User: The target is the lichenan-specific phosphotransferase enzyme IIA component from Holdemania filiformis.

Target sequence: MKMNQRDQKEMLNCSLEIIMHAGNARELCMAAVKKAMSNEMDEANAKLQEARVEFTEAHQSQTKLLTENAQAVSAEKVGIIPDILMVHAQDHFNAAYIDIDFSGLIIGLYQEVNALKEEIKELKTK

Starting nanobody, numbered sequentially along the chain: QVQLVESGGGLVQAEGSLRLSCLVSGDAFSSNIVGWYRQAPGKQREFVARINSLGSTTYADSVRGRFTISKDNSKKTLYLQMGSLQPEDTAVYYCRLLGKGSYWGQGTQVTVSS

Co-folded model of the target and the binder:
Amino acid sequence: MKMNQRDQKEMLNCSLEIIMHAGNARELCMAAVKKAMSNEMDEANAKLQEARVEFTEAHQSQTKLLTENAQAVSAEKVGIIPDILMVHAQDHFNAAYIDIDFSGLIIGLYQEVNALKEEIKELKTK
Amino acid sequence: QVQLVESGGGLVQAEGSLRLSCLVSGDAFSSNIVGWYRQAPGKQREFVARINSLGSTTYADSVRGRFTISKDNSKKTLYLQMGSLQPEDTAVYYCRLLGKGSYWGQGTQVTVSS
């Protein structure tokens, strides 16, 4: 049992889009954390929101494949058969999801550190 | 560019309650830590409570369990609900935003009578 060439090309295209958008999201998460480390919280938040937009793009490609697979199975046809590139794309997708969540937590942590630094500075001048 | 305006202060009886508000102008409110400080006559300004961009709250030990900090990002407003007030809570209360720099309001007087 094999997928036709059209379905193979669509899976390839979706896999590449997932990898690109998830990769962009992960890079934006790292940039957001770096901005938080420099106490640039408005820019940190903006970059994290850009990461969420990139992740939404990756999610749309994944949803397309899941919907097509469900329709094929419902019609008793051959569904999507993932290849190694699709497996790799899912790894990037999951990593981006995790990076977005933890980047948010790390930004919050840097806010608390910066507040404590300011309180220590104020105690030293009084 | 960032301005903070406190309101809601006043005279209240011991064991009473009071709610302070702080309106923050500008775009920095939701992304930055905001909080309340107070200064009693003849004393140093002290930390009361803060809330970060995730909604996580921190309180000074002297107010834990009696005061509640909250915020409304859509209204750019920070709140302090003060309950079980005691004369020792008498102070000028200041709103603060910690962004690239530290921004303070003018303060609002809270007086708790015995």

Advisor: Every structure and outcome here comes from computation, with no assay behind it.

User: What does G99S do to the binder?

Advisor: Predicted binding is essentially unchanged. Gly99 in CDR3 hydrogen-bonds through its backbone to target Asn39, and serine keeps that bond, which needs no particular side chain. Binder Asn52 stops resting against target Gln111, at no evident cost. The starting design remains the parent sequence.

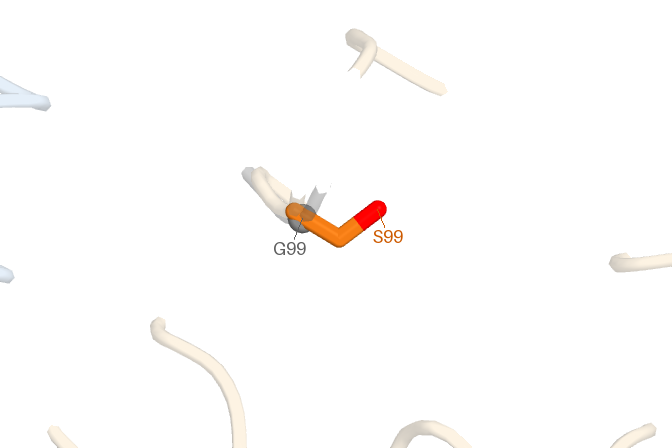
G99S, with no target residue near enough to draw; close-ups show the old side chain in gray, the new in orange and target residues in blue. Dashes in these pictures mark polar contacts in a single prediction; the text follows the consensus of the predictions, so the two can differ.

User: What about A28R/I33Y in CDR1?

Advisor: This mutant severely underperforms in silico and is dropped. Ala28 only grazes target Asp42, while Ile33 lies against target Gln111. After the replacements, the binder cannot be placed reliably. The larger tyrosine may crowd the target helix, but its effect cannot be separated from the arginine's.

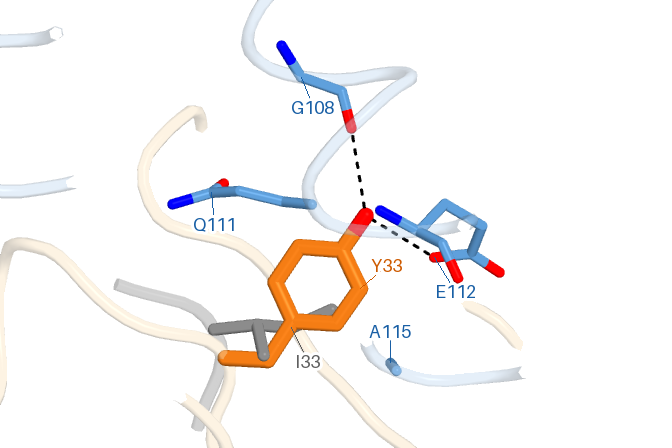
I33Y beside target Gly108, Gln111, Glu112 and Ala115.

User: How does S31G/K100N fare?

Advisor: Predicted affinity increases, and this becomes the parent sequence. In CDR1, Gly31 gives up serine's packing against target Asp42 and Asn45 but hydrogen-bonds to Asn45 and Gln111 through its backbone. In CDR3, Lys100 hardly reaches target Asn39, whereas Asn100 nestles against target Glu40 and Asp42 and hydrogen-bonds to the backbone of Met41 and Asp42. Nearby, binder Gly99 loses its bond to target Asn39. A short amide plausibly suits this stretch of backbone, though neither replacement can be credited alone.

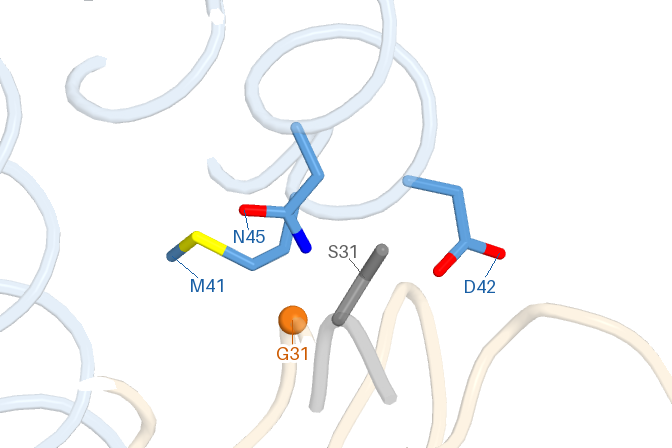
S31G with target Met41, Asp42 and Asn45.

User: And R50K in CDR2?

Advisor: It is predicted to destabilize the complex greatly, so Arg50 stays. The arginine forms salt bridges with target Glu112 and Glu119 and lies over Ala115. With lysine, no dependable binding arrangement emerges. Positive charge alone seems insufficient, perhaps because arginine's longer reach and broad guanidinium group are needed to span both glutamates.

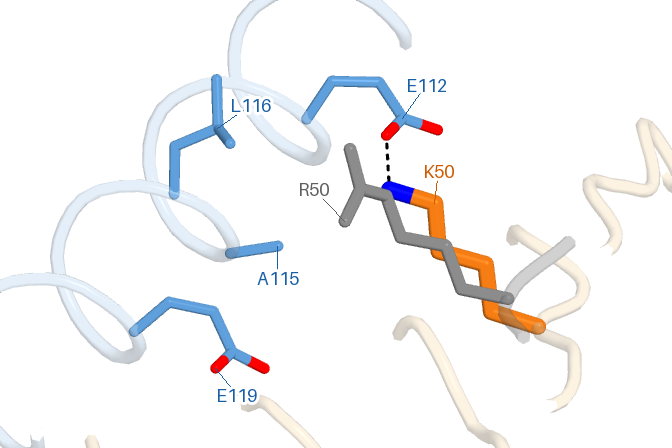
R50K facing target Glu112, Ala115, Leu116 and Glu119.

User: What happens with T58P?

Advisor: Predicted binding is reduced, and Thr58 is retained. Both threonine and proline at this CDR2 position only brush target Glu112. Binder Ile33 loses its packing against that glutamate, while binder Asn100 gains a hydrogen bond to target Glu43. Proline restricts the backbone and lacks an amide hydrogen, so the harm may be indirect.

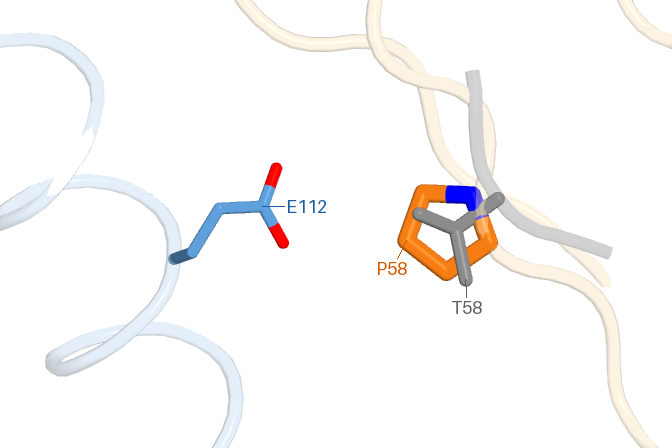
T58P near target Glu112.

User: What is the effect of R96T in CDR3?

Advisor: The replacement is computed to be highly unfavorable and is not kept. Arg96 makes salt bridges to target Glu118 and Glu122, while the threonine mutant has no trustworthy placement. A short, branched side chain may be unable to reach this part of the helix.

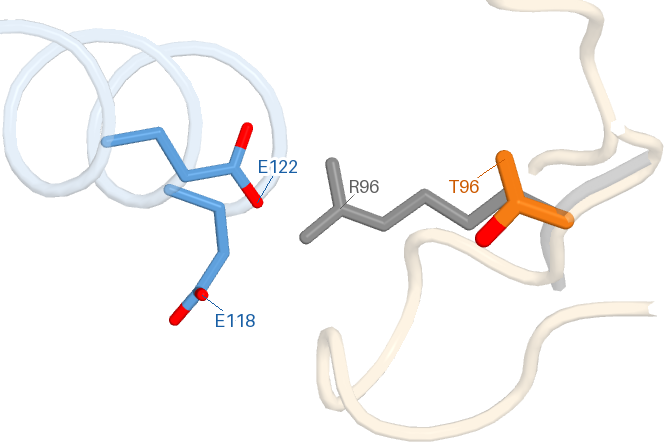
R96T overlaid on the parent sequence's pose, with target Glu118 and Glu122.

User: How about G31S/R50N?

Advisor: Predicted affinity decreases sharply, so the parent sequence stands. Gly31 bonds through its backbone to target Asn45 and Gln111, and Arg50 bridges target Glu112 and Glu119; the mutant's contacts are too uncertain to describe. Since the starting design accommodates Ser31, the short, neutral Asn50 is the likelier cause, although this pair does not isolate it.

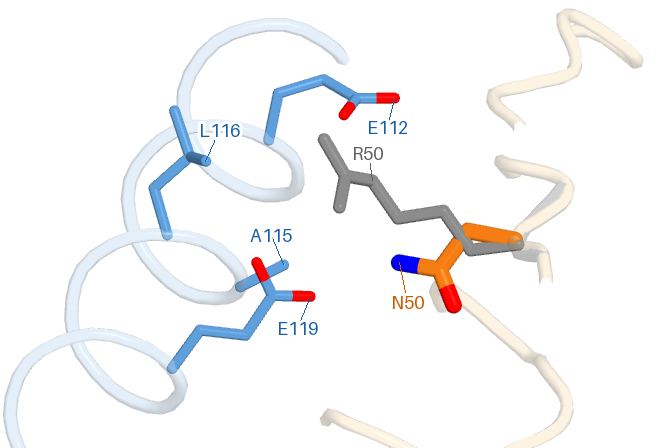
R50N laid onto the parent sequence's pose, beside target Glu112, Ala115, Leu116 and Glu119.

User: What does G99S do in the current parent sequence?

Advisor: Here it outperforms the parent sequence in silico and is carried forward. Gly99 skims target Met41, Asp42 and Asn114, and Ser99 is similarly peripheral to Asn39, Met41 and Asp42. Binder Asn100 gains a hydrogen bond to target Glu43, and binder Asn32 loses one to target Asp42. These contacts do not clearly explain the gain. The same replacement is neutral in the starting design, which suggests it depends on Gly31, Asn100 or both.

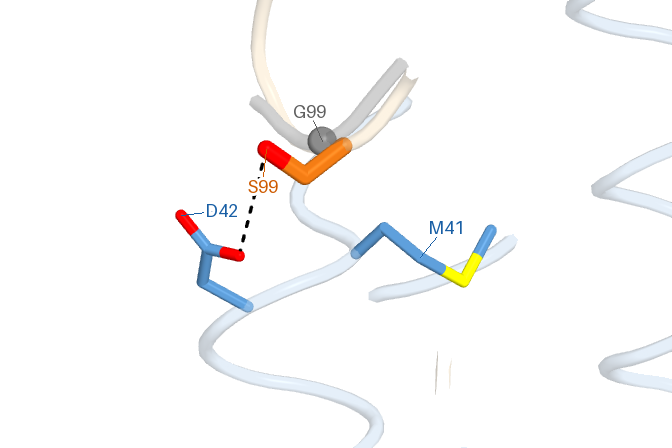
G99S next to target Met41 and Asp42.

User: And S102T, further along CDR3?

Advisor: Predicted binding is about the same, and Ser102 stays. Either residue makes only glancing contact with target Glu118. Binder Tyr37 gains packing against target Glu119, while binder Arg96 loses its salt bridges to target Glu118 and Glu122, hinting that those charge pairs are dispensable.

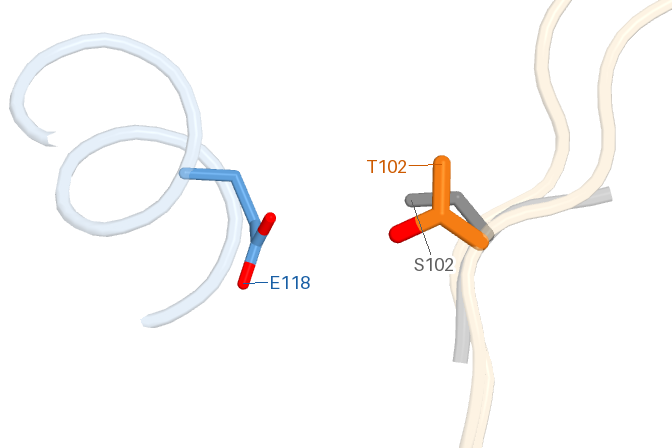
S102T beside target Glu118.

User: What follows from L54K in CDR2?

Advisor: The mutant underperforms by a wide margin in silico and is set aside. Leu54 sits against target Leu105 and Gly108, a nonpolar patch, and with lysine the complex has no well-defined arrangement. Burying a charged amine there would probably be costly.

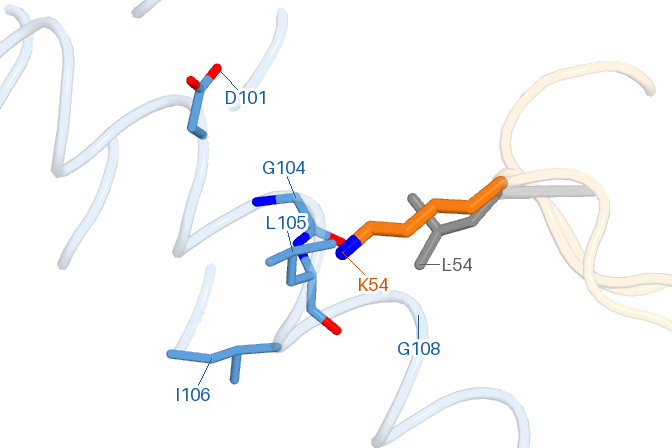
L54K superimposed on the parent sequence's pose, with target Asp101, Gly104, Leu105, Ile106 and Gly108.

User: How does T58L compare?

Advisor: It is computed to be unfavorable, so threonine remains. Thr58 lightly touches target Glu112, whereas leucine finds no consistent partner. Binder Ile33 loses its packing with target Glu112, and target Glu119 loses both its hydrogen bond to binder Tyr37 and its packing with binder Phe47. Taken with the proline result, this suggests Thr58 helps position the surrounding interface.

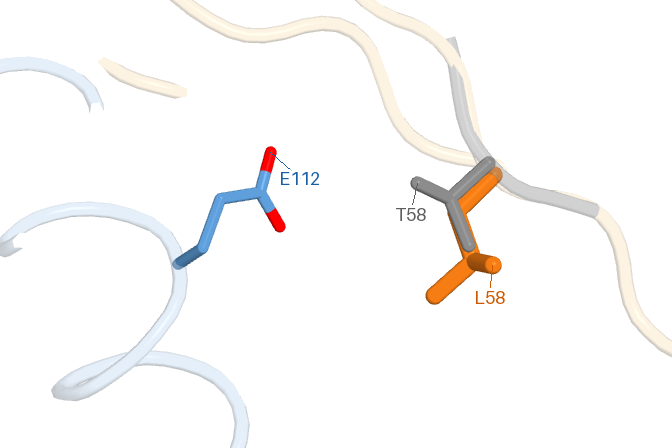
T58L near target Glu112.

User: What about R96W?

Advisor: Tryptophan is predicted to stabilize the complex and joins the parent sequence. Arginine's salt bridges to target Glu118 and Glu122 give way to packing against Ala115 and Glu118. The binder's framework contacts also shift: Tyr37 trades its hydrogen bond with target Glu119 for packing against Glu122, which binder Arg45 also meets. Binder Gln44 leaves target Lys126 and bonds to the backbone of target Leu123. Given the threonine result, reach and surface area appear to matter more than charge at position 96.

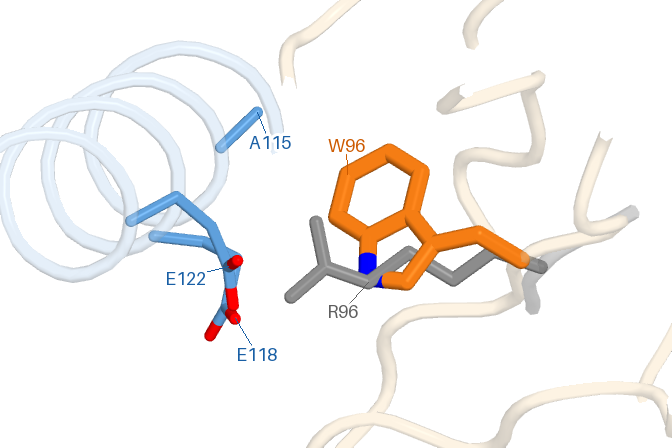
R96W with target Ala115, Glu118 and Glu122.

User: What does N32T do in CDR1?

Advisor: Predicted affinity holds roughly level, and the replacement is not adopted. Asn32 hydrogen-bonds to target Asn45, while threonine merely grazes target Gln111. Binder Gly31 also loses its bond to Asn45, and binder Ile33 regains packing against target Glu112. Either the bonds to Asn45 contribute little or the packing offsets their loss.

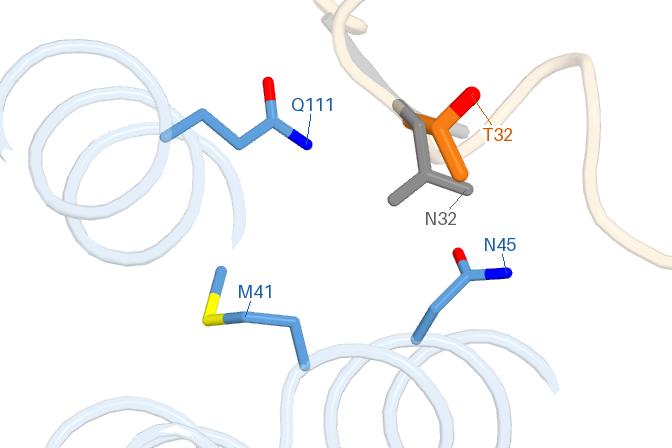
N32T among target Met41, Asn45 and Gln111.

User: And S102T with Trp96 present?

Advisor: It is again computed to be neutral, leaving the parent sequence as it is. Ser102 now hydrogen-bonds to target Glu118, and threonine keeps that bond and adds packing. Binder Asn100 exchanges a bond to target Asn39 for one to Glu43. Binder Arg45 and Leu98 lose packing against target Glu122 and Ala115, respectively, so gains and losses may cancel.

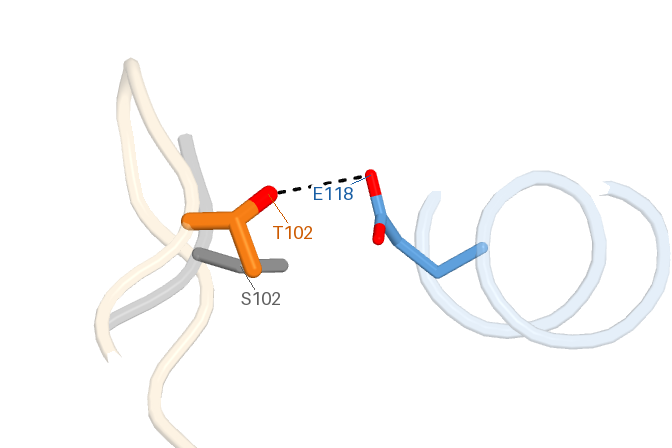
S102T alongside target Glu118.

User: How does S99K/N100S turn out?

Advisor: Predicted binding is greatly reduced, and neither replacement is kept. Ser99 has only marginal contacts, but Asn100 engages the target from Asn39 through Asp42 by hydrogen bonds and packing. The mutant cannot be positioned with any certainty. Serine may be too short to reproduce those bonds, lysine may be too bulky next door, or both.

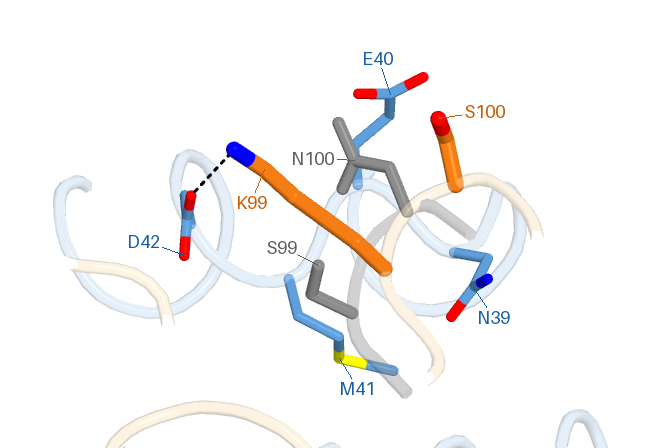
S99K/N100S with target Asn39, Glu40, Met41 and Asp42.

User: What is the result for S102H?

Advisor: Histidine is predicted to destabilize the complex severely, so serine stays. Ser102 hydrogen-bonds to target Glu118, whereas the mutant yields no credible binding geometry. Since threonine is tolerated, the imidazole ring may exceed the available room.

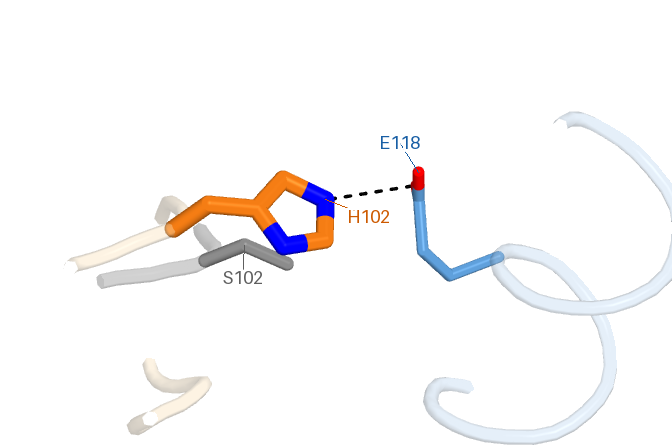
S102H next to target Glu118.

User: And N100F?

Advisor: Predicted affinity decreases steeply, and Asn100 is retained. Phenylalanine cannot make asparagine's side-chain hydrogen bonds to the backbone of target Met41 and Asp42, and the mutant's placement is unresolved. This polar stretch seems to suit a compact amide much better than a large hydrophobic ring.

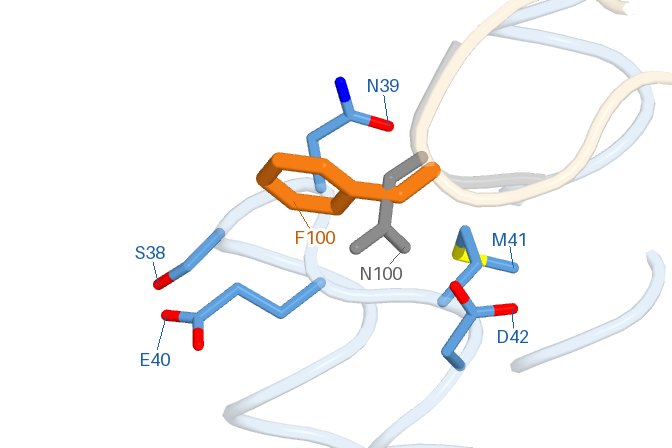
N100F overlaid on the parent sequence's pose, with target Ser38 through Asp42.

User: What does R50T/W96L do?

Advisor: The pair is computed to be strongly unfavorable and is discarded. It removes the arginine that bridges target Glu112 and Glu119 and the tryptophan that covers target Ala115 and Glu118, and no reliable complex results. Both new side chains are smaller, which fits the earlier losses at these positions, but their shares cannot be separated.

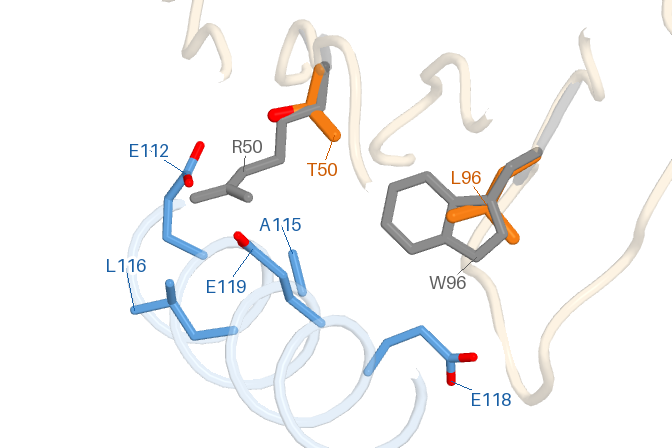
R50T/W96L laid onto the parent sequence's pose, with target Glu112, Ala115, Leu116, Glu118 and Glu119.

User: Which design is best overall?

Advisor: The S31G/R96W/G99S/K100N mutant far outperforms the starting design in silico, and its interface is predicted with confidence.

Its sequence: QVQLVESGGGLVQAEGSLRLSCLVSGDAFSGNIVGWYRQAPGKQREFVARINSLGSTTYADSVRGRFTISKDNSKKTLYLQMGSLQPEDTAVYYCWLLSNGSYWGQGTQVTVSS

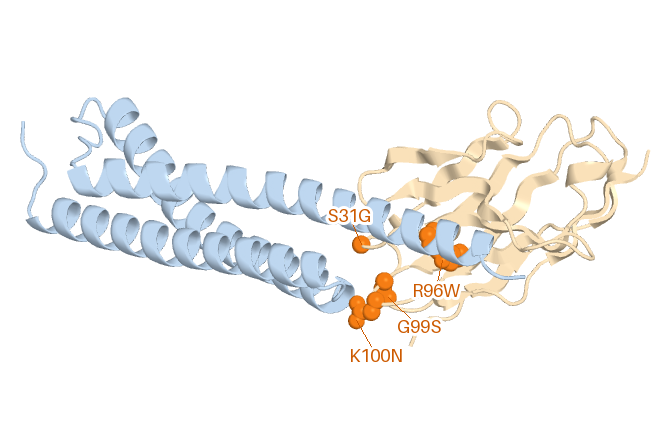
The whole final complex, with the target in pale blue, the binder in pale orange and side chains that differ from the start as orange spheres.

User: What does this target want from a binder?

Advisor: Along the target helix from Leu105 to Glu122, the predictions favor binder Arg50 to bridge target Glu112 and Glu119, a nonpolar Leu54 against target Leu105, and a large side chain at binder position 96, preferably tryptophan, over target Ala115 and Glu118. Binder Ile33, Asn52, Ser53 and Leu98 add contacts on this helix, and framework Tyr37, Gln44, Arg45 and Phe47 meet its far end, though none of these is probed alone.

At target Asn39 to Asp42, they favor a compact hydrogen-bonding residue, binder Asn100, in combination with Gly31 and Ser99. Binder position 102 suits a small hydroxyl side chain, position 58 does best with threonine, and position 32 accepts asparagine or threonine.

In the binder, the predictions argue against replacing Arg50, even with lysine, and against lysine at 54, proline or leucine at 58, threonine at 96, and aromatic rings at 100 or 102.